Mutating a nanobody against the transcription modulator YdgT

The target is YdgT from the Tenebrionibacter/Tenebrionicola group: MTVLDYLLKFRKVNTLESLEKLFDRLNYSLTNTNDIINMYRAADHRRAELVSGGRLFDPGQVPKSIWRYVQ

The starting binder is a nanobody (VHH) of 124 residues: QVQLQQSGGGLVQAGGSLRLSCAASGRTSRIRSYGWFRQAPGKEREFVGGIRVVDGKTTYADSVRGRFTISRDDAKATVYLQMNSLKPEDTAVYYCATSPLFRDISDEDFYSIWGQGTQVTVSS

The predicted pose of the binder on its target:
Amino acid sequence: MTVLDYLLKFRKVNTLESLEKLFDRLNYSLTNTNDIINMYRAADHRRAELVSGGRLFDPGQVPKSIWRYVQ
Amino acid sequence: QVQLQQSGGGLVQAGGSLRLSCAASGRTSRIRSYGWFRQAPGKEREFVGGIRVVDGKTTYADSVRGRFTISRDDAKATVYLQMNSLKPEDTAVYYCATSPLFRDISDEDFYSIWGQGTQVTVSS
Repeated sequence: MTVLDYLLKFRKVNTLESLEKLFDRLNYSLTNTNDIINMYRAADHRRAELVSGGRLFDPGQVPKSIWRYVQ
Repeated sequence: QVQLQQSGGGLVQAGGSLRLSCAASGRTSRIRSYGWFRQAPGKEREFVGGIRVVDGKTTYADSVRGRFTISRDDAKATVYLQMNSLKPEDTAVYYCATSPLFRDISDEDFYSIWGQGTQVTVSS
């Protein structure tokens, strides 16, 4: 699956708590390294959206200043 | 929380070798990458090299490529920086850092937890 495919999955949840539950489930079940990397990139992107009050960003368009609020 | 404990370092003659260690403790399952940075007096902190946890891929600054090697011991949650063929210009305080983000490994702005720093001095 692509980064965008995972991002669309993560956008179905709207809290950091629900996102981290979905992330943990995927992280436990995935075995293909490319799928894991794509999932990790999508999860980081969604974390950035959620700490920005739920504002959506296109891939590659998260402002750099936002990343310091993602833990 | 993640805590980082650095060890190694010291004084060495040019051409010599040192190995730095960075031991992580606490919630280490959230670590996505380790980075090594250094800061010489009067200079900005610079990227030295890093390692991605997911696949062990390493990246190095051009100034250290071929001389420095990063390795990781998963069981100990520890990363190492092996420094060979050391030069006086390698003299600096060396920092290890960790990131919970799967981002550009060379960008210090993506690292949230930093070690205390280790002095490396290379004499001519």

The site is largely helical. Target residues I36, I37, Y40 and W67 offer nonpolar surface among the charges of R41, D44, R47 and K64, while V70 and Q71 lie in a terminal loop. The nanobody meets this surface mainly through CDR3, with further contacts from CDR1 and CDR2. Numbering runs sequentially along each chain and follows no antibody scheme.

All structures are computed, and every statement about binding comes from a prediction rather than a measurement. Each round mutates the current lead, the best binder so far.

1. The first round makes L101→R + D107→W in CDR3. L101 rests against target D44, W67 and V70, and D107 forms a salt bridge with target K64. The binder bearing both is predicted to engage the target far less tightly than the starting design does, and is set aside. It cannot be placed reliably on the target. A charge in a partly nonpolar site and a lost ion pair are both plausible causes.

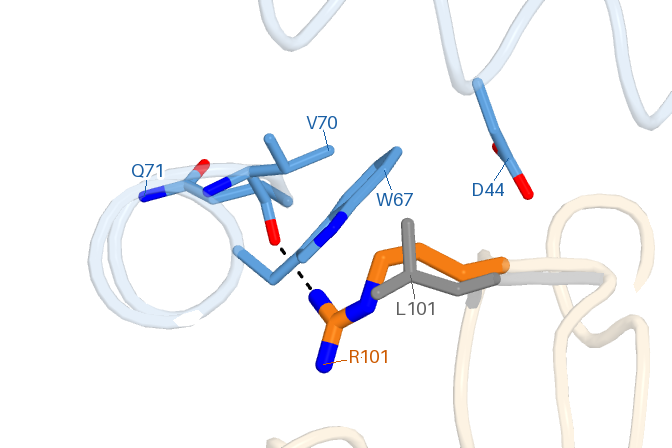
Binder mutation L101→R, with the old side chain in gray, the new one in orange, and target D44, W67, V70 and Q71 in blue. Dashes in these pictures mark polar contacts in a single prediction; the text counts only contacts that most of the models share.

2. F102→V shrinks a CDR3 residue that lies against target I37, Y40 and R41 and hydrogen-bonds through its backbone to D44. The change seems to do essentially nothing to predicted binding and is not kept. Valine loses I37 but preserves the other contacts, suggesting that an aromatic ring is dispensable here.

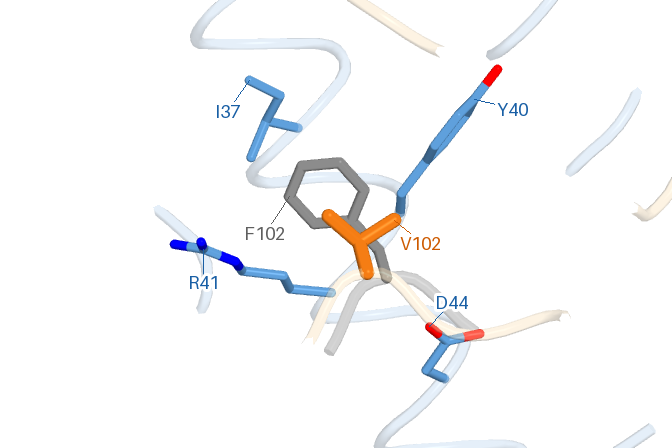
Binder mutation F102→V beside target I37, Y40, R41 and D44.

3. R52→W + D107→I replaces a CDR2 arginine near the like charge of target R41, along with the aspartate paired with target K64. With the binder so modified, its computed affinity falls, and the current lead stands. No dependable bound structure emerges. Any relief of repulsion may be outweighed by the missing salt bridge, or the tryptophan may itself fit poorly.

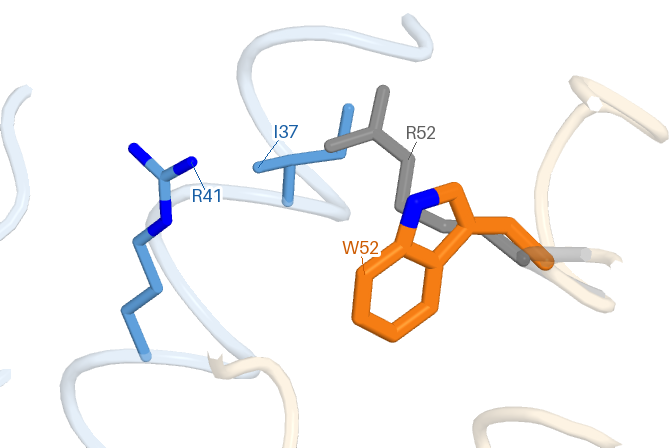
Binder mutation R52→W near target I37 and R41.

4. F102→D puts a carboxylate in place of the ring that meets target I37, Y40 and R41. This binder is expected to engage the target less tightly than the current lead does, and is dropped. Its placement is uncertain. Since valine is tolerated, the likely trouble is the cost of stripping water from a charge, even with R41 nearby.

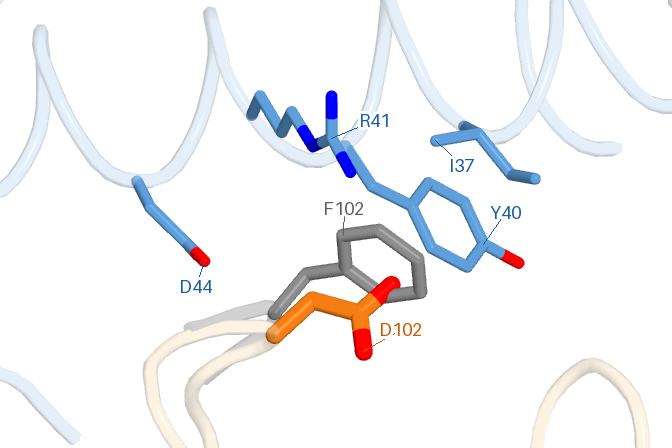
Binder mutation F102→D with target I37, Y40, R41 and D44.

5. R103→K exchanges one basic residue for another where CDR3 leans on target W67. The change seems to help predicted binding, and K103 enters the current lead. Lysine also lies against W67, so that contact does not explain the gain, though its smaller charged group may be easier to accommodate.

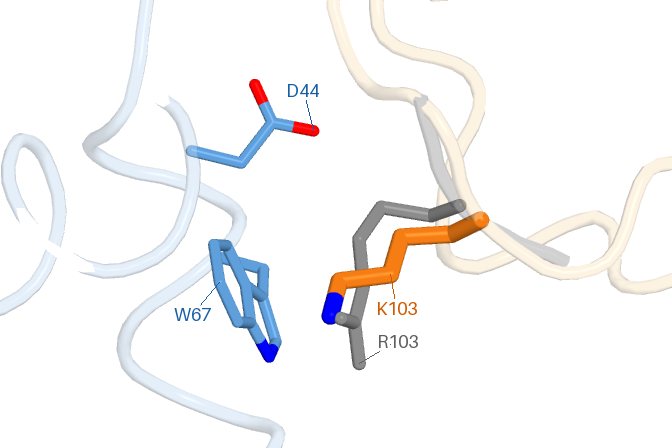
Binder mutation R103→K beside target D44 and W67.

6. D107→K reverses the charge of the CDR3 residue bridging to target K64. Modelled affinity falls sharply, and the mutation is discarded. The new lysine finds no stable partner, and binder D109 and F110 also lose their contacts with K64, including a second salt bridge. Repulsion probably displaces this whole stretch of the loop.

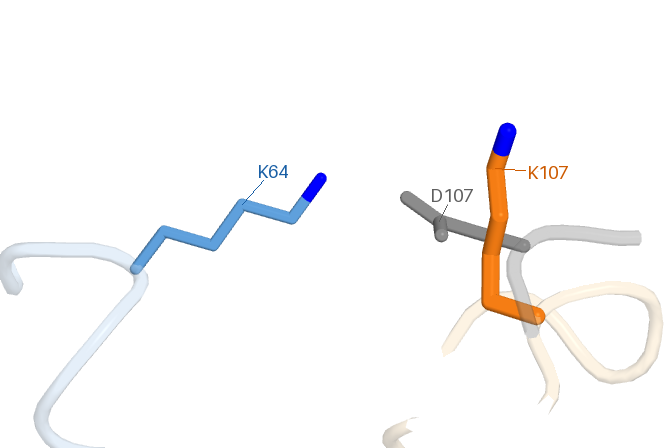
Binder mutation D107→K with target K64.

7. P100→Q replaces a CDR3 proline that sits against target Q71. The binder bearing glutamine is predicted to engage the target more tightly than the current lead does, and takes its place. Q100 only grazes target D44 and Q71, while binder R30 loses its hydrogen bond to the Q71 backbone and F110 parts from target K64. These contacts do not account for the gain; freeing the backbone from proline's ring might.

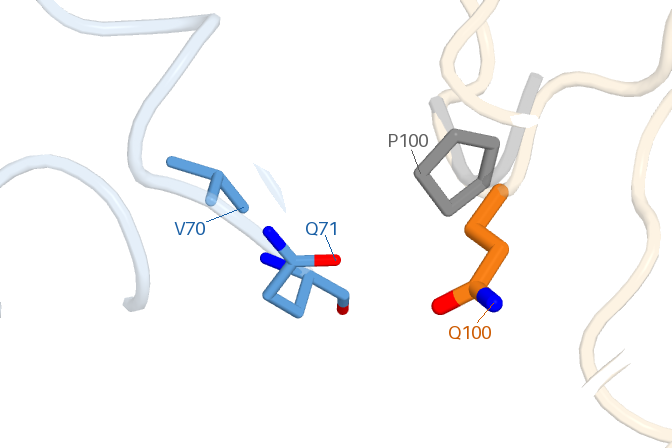
Binder mutation P100→Q near target V70 and Q71.

8. F102→L + D107→H alters both the ring against target I37, Y40 and R41 and the acid paired with target K64. The combination seems to hurt predicted binding badly and is rejected. Leucine retains the contacts of phenylalanine, but histidine scarcely reaches K64, and binder V54 leaves target I36 and Y40. The lost salt bridge is the likelier cause, although neither mutation is tested alone.

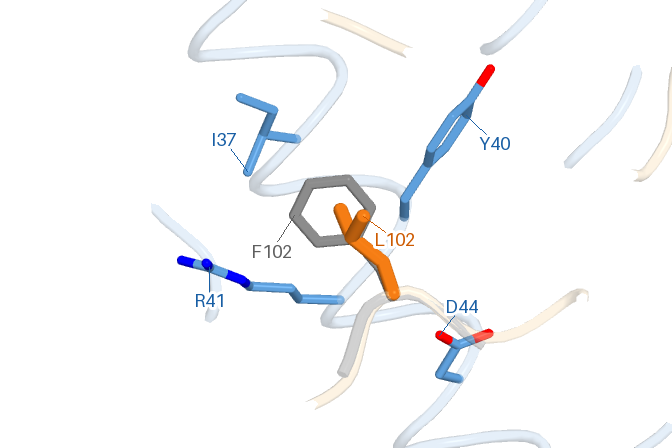
Binder mutation F102→L beside target I37, Y40, R41 and D44.

9. R30→K + L101→F changes a CDR1 arginine near target R47 and the leucine against target D44, W67 and V70. Computed affinity falls steeply, and neither mutation is kept. K30 brushes target Q71, F101 keeps the leucine's partners, and binder V54 shifts from target I36 and Y40 toward T33. The larger ring may tilt the binder, but its effect cannot be separated from that of K30.

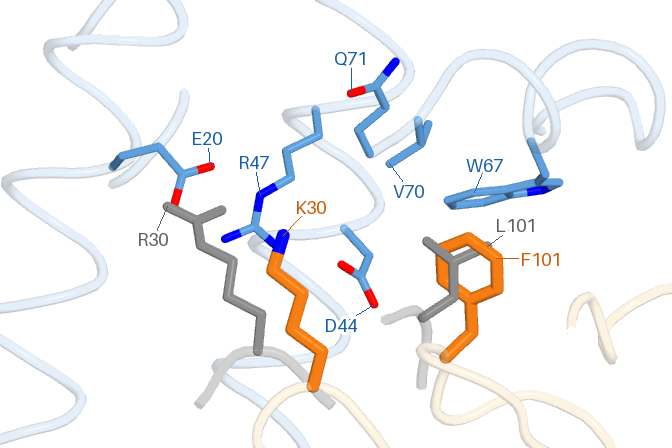
Binder mutations R30→K + L101→F with target E20, D44, R47, W67, V70 and Q71.

10. D107→Y substitutes an aromatic ring for the carboxylate that pairs with target K64. The resulting binder is modelled to engage the target much less tightly than the current lead does, and goes no further. Tyrosine lies against K64, but binder D109 loses its own packing and salt bridge there. Contact alone appears a poor substitute for complementary charge.

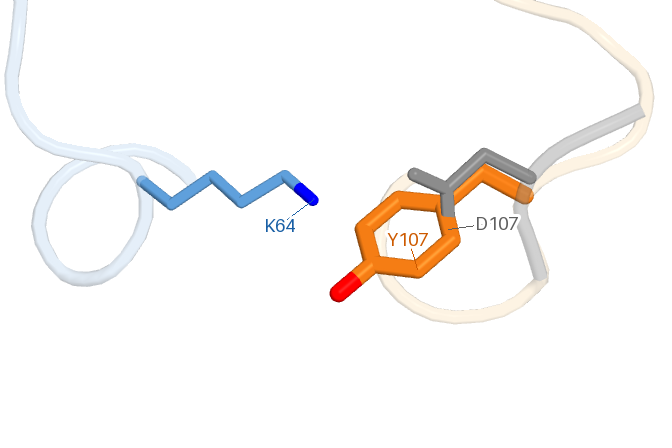
Binder mutation D107→Y beside target K64.

11. D55→E + D107→H lengthens a CDR2 acid that skims target T33 and I37, and again replaces the partner of target K64. The pair seems to hurt predicted binding greatly, leaving the current lead unchanged. No trustworthy complex is obtained. The result fits the earlier losses at position 107 and says little about E55.

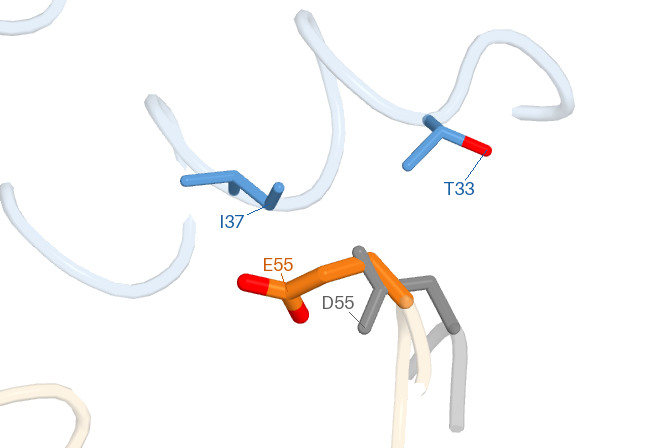
Binder mutation D55→E near target T33 and I37.

12. F102→M + F110→Y changes two CDR3 rings, the first against target I37, Y40 and R41, the second against W67. The binder's predicted affinity rises, and both mutations are carried forward. Methionine preserves the packing and the backbone hydrogen bond to target D44, and tyrosine touches K64 as well as W67, although binder V54 loses target Y40. A flexible chain at 102, a hydroxyl at 110, or both may improve the fit.

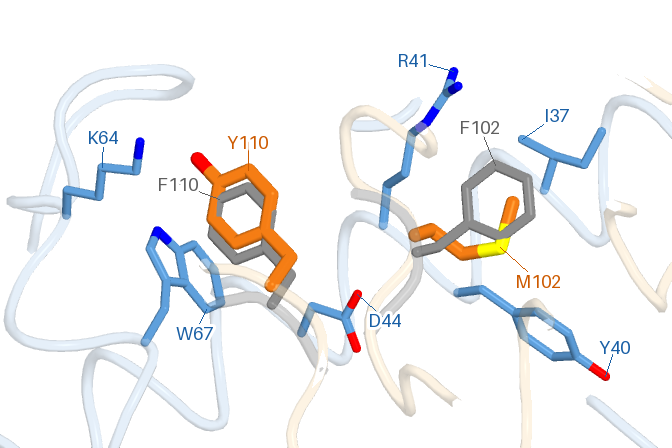
Binder mutations F102→M + F110→Y with target I37, Y40, R41, D44, K64 and W67.

13. D109→E extends a CDR3 acid that both lies against target K64 and forms a salt bridge with it. This binder is expected to engage the target about as tightly as the current lead does, so D109 stays. Glutamate makes the same contacts, which suggests that the ion pair tolerates an extra methylene.

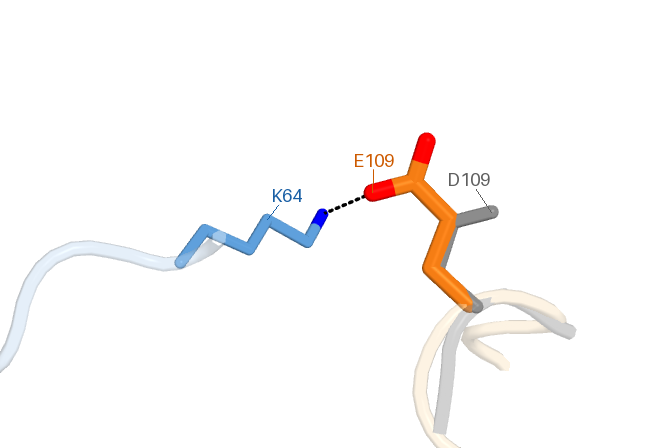
Binder mutation D109→E beside target K64.

14. L101→G removes the side chain that meets target D44, W67 and V70. The change seems to hurt computed binding severely and is abandoned. The binder has no well-defined position on the target. Glycine presumably gives up nonpolar burial and may also loosen the loop.

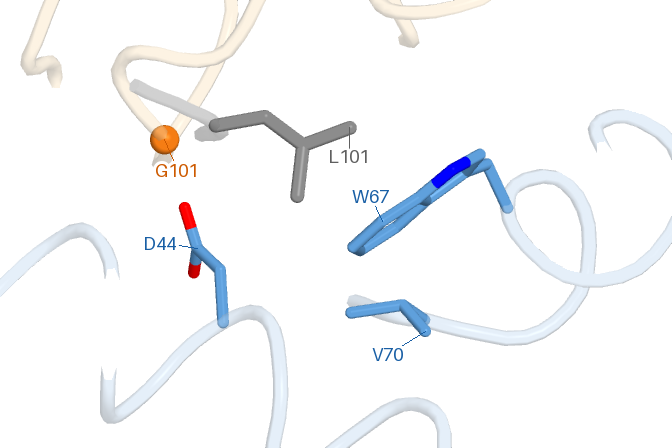
Binder mutation L101→G with target D44, W67 and V70.

15. D55→W + Y110→F enlarges the CDR2 residue now resting on target T33 and removes the hydroxyl from the ring against target K64 and W67. Modelled affinity falls a long way, and the current lead stands. F110 keeps both partners, while W55 meets target I37 and binder V54 trades target I36 for Y40. Tryptophan may crowd CDR2, though the missing hydroxyl could contribute.

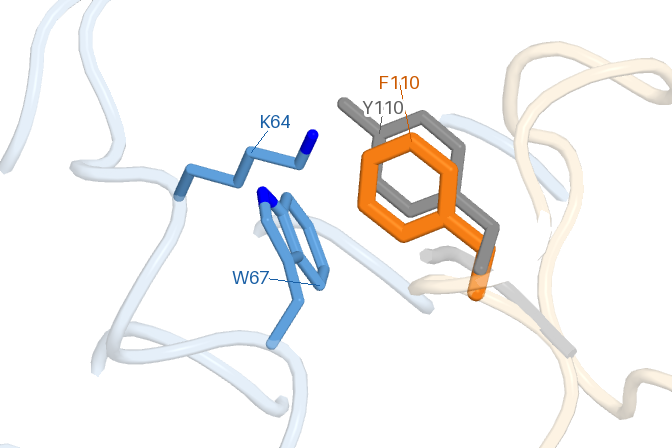
Binder mutation Y110→F beside target K64 and W67.

16. M102→F + K103→L restores the ring at the position facing target I37, Y40 and R41, and replaces the lysine on target W67. The binder bearing both is predicted to engage the target less tightly than the current lead does, and is not retained. Both positions keep their partners; binder V54 regains target Y40, and L101 loses target D44. Methionine may fit better, or the positive charge at 103 may suit the nearby indole and acid.

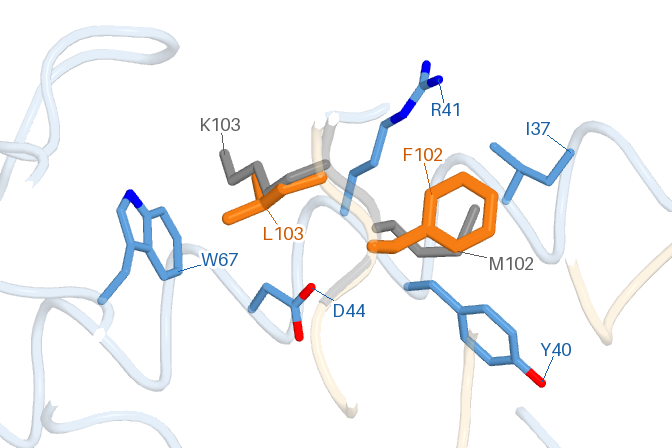
Binder mutations M102→F + K103→L with target I37, Y40, R41, D44 and W67.

17. S33→A removes a hydroxyl from a CDR1 residue that has no persistent contact with the target. The change seems to make no real difference to predicted binding, and serine remains. Alanine likewise finds no partner, as is natural for a position outside the interface.

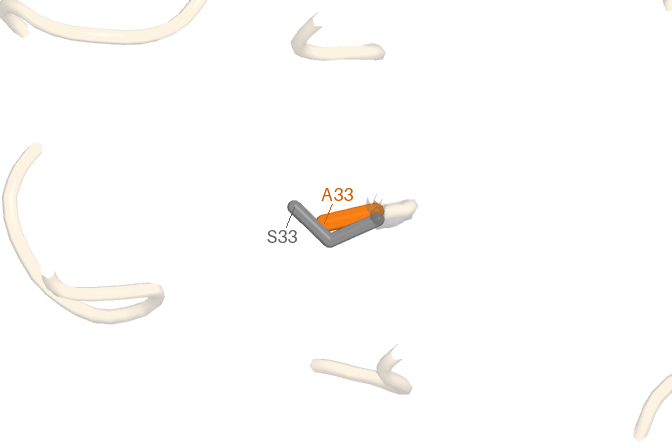
Binder mutation S33→A, with no target residue close enough to be drawn.

18. L101→A trims the leucine against target D44, W67 and V70 to a methyl group. Computed affinity falls sharply, so leucine stays. Alanine still touches D44 and W67 but no longer reaches V70. New contacts elsewhere, including a salt bridge from binder R32 to target D44, do not compensate. Together with glycine, this suggests that the site needs filling.

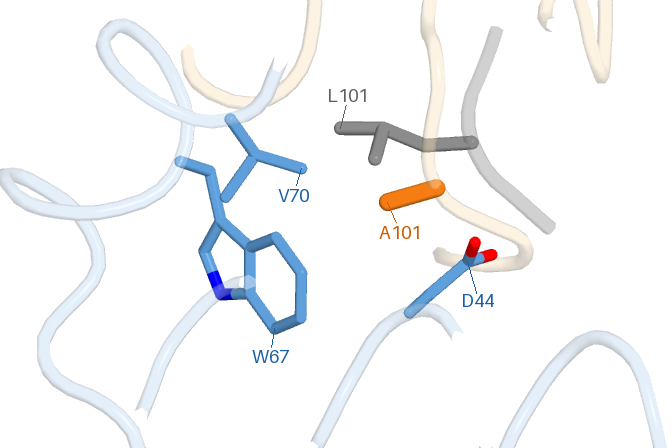
Binder mutation L101→A beside target D44, W67 and V70.

19. M102→F + K103→I replaces the methionine against target I37, Y40 and R41 and the lysine against W67. The pair seems to hurt predicted binding greatly and is discarded. Both positions hold their contacts and binder V54 regains target Y40, so the contacts leave the loss unexplained. Only residue 103 differs from round 16, hinting that a β-branched chain suits this loop less well than leucine.

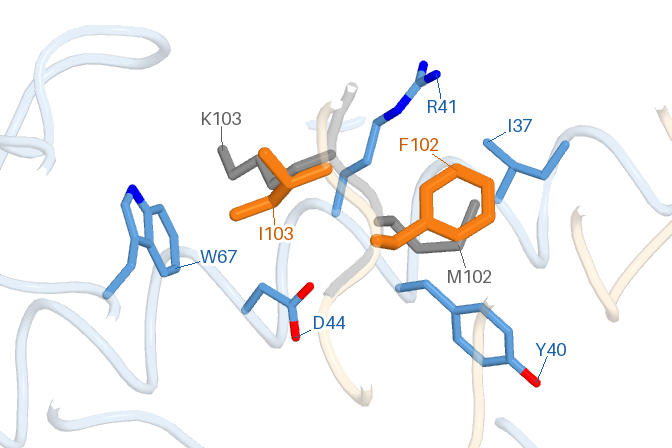
Binder mutations M102→F + K103→I with target I37, Y40, R41, D44 and W67.

The best design is the lead from round 12, which carries P100→Q + F102→M + R103→K + F110→Y and is predicted to bind far better than the start, with a confidently modelled interface. Its sequence is: QVQLQQSGGGLVQAGGSLRLSCAASGRTSRIRSYGWFRQAPGKEREFVGGIRVVDGKTTYADSVRGRFTISRDDAKATVYLQMNSLKPEDTAVYYCATSQLMKDISDEDYYSIWGQGTQVTVSS

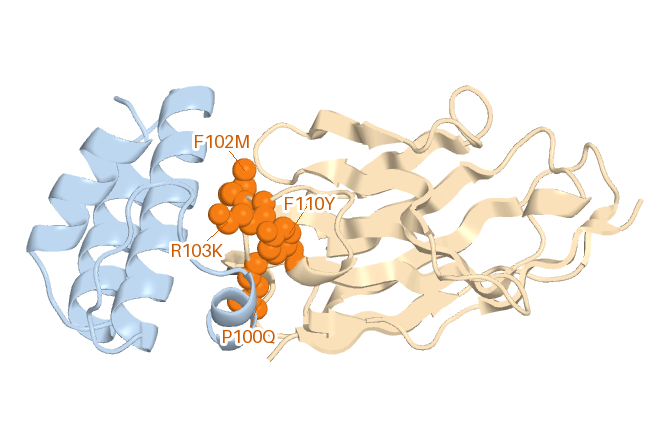
The final complex, with the target in pale blue, the binder in pale orange, and side chains that differ from the start as orange spheres.

The predictions favor a binder whose CDR3 combines well-sized nonpolar side chains with negative charge toward target K64. Binder position 101 is best served by leucine against target D44, W67 and V70. Position 107 favors aspartate, supported by a second acid at 109, where aspartate and glutamate perform alike. Position 102 accepts several nonpolar side chains against target Y40 and R41 while its backbone bonds to D44. Methionine there and tyrosine at 110 are favored as a pair, their separate shares unknown. Lysine at 103 and glutamine at 100 each improve predicted binding, for reasons the contacts do not reveal. Around this core, the final model has binder R30 paired with target E20, R32 on Y40, V54 on I36 and I37, and S112 hydrogen-bonded to Q71.

The predictions argue most strongly against shrinking binder L101 or giving up the negative charge at 107, and they also disfavor aspartate at 102. Arginine or phenylalanine at 101, leucine or isoleucine at 103, and tryptophan at 52 or 55 call for caution, although each is seen only alongside another mutation.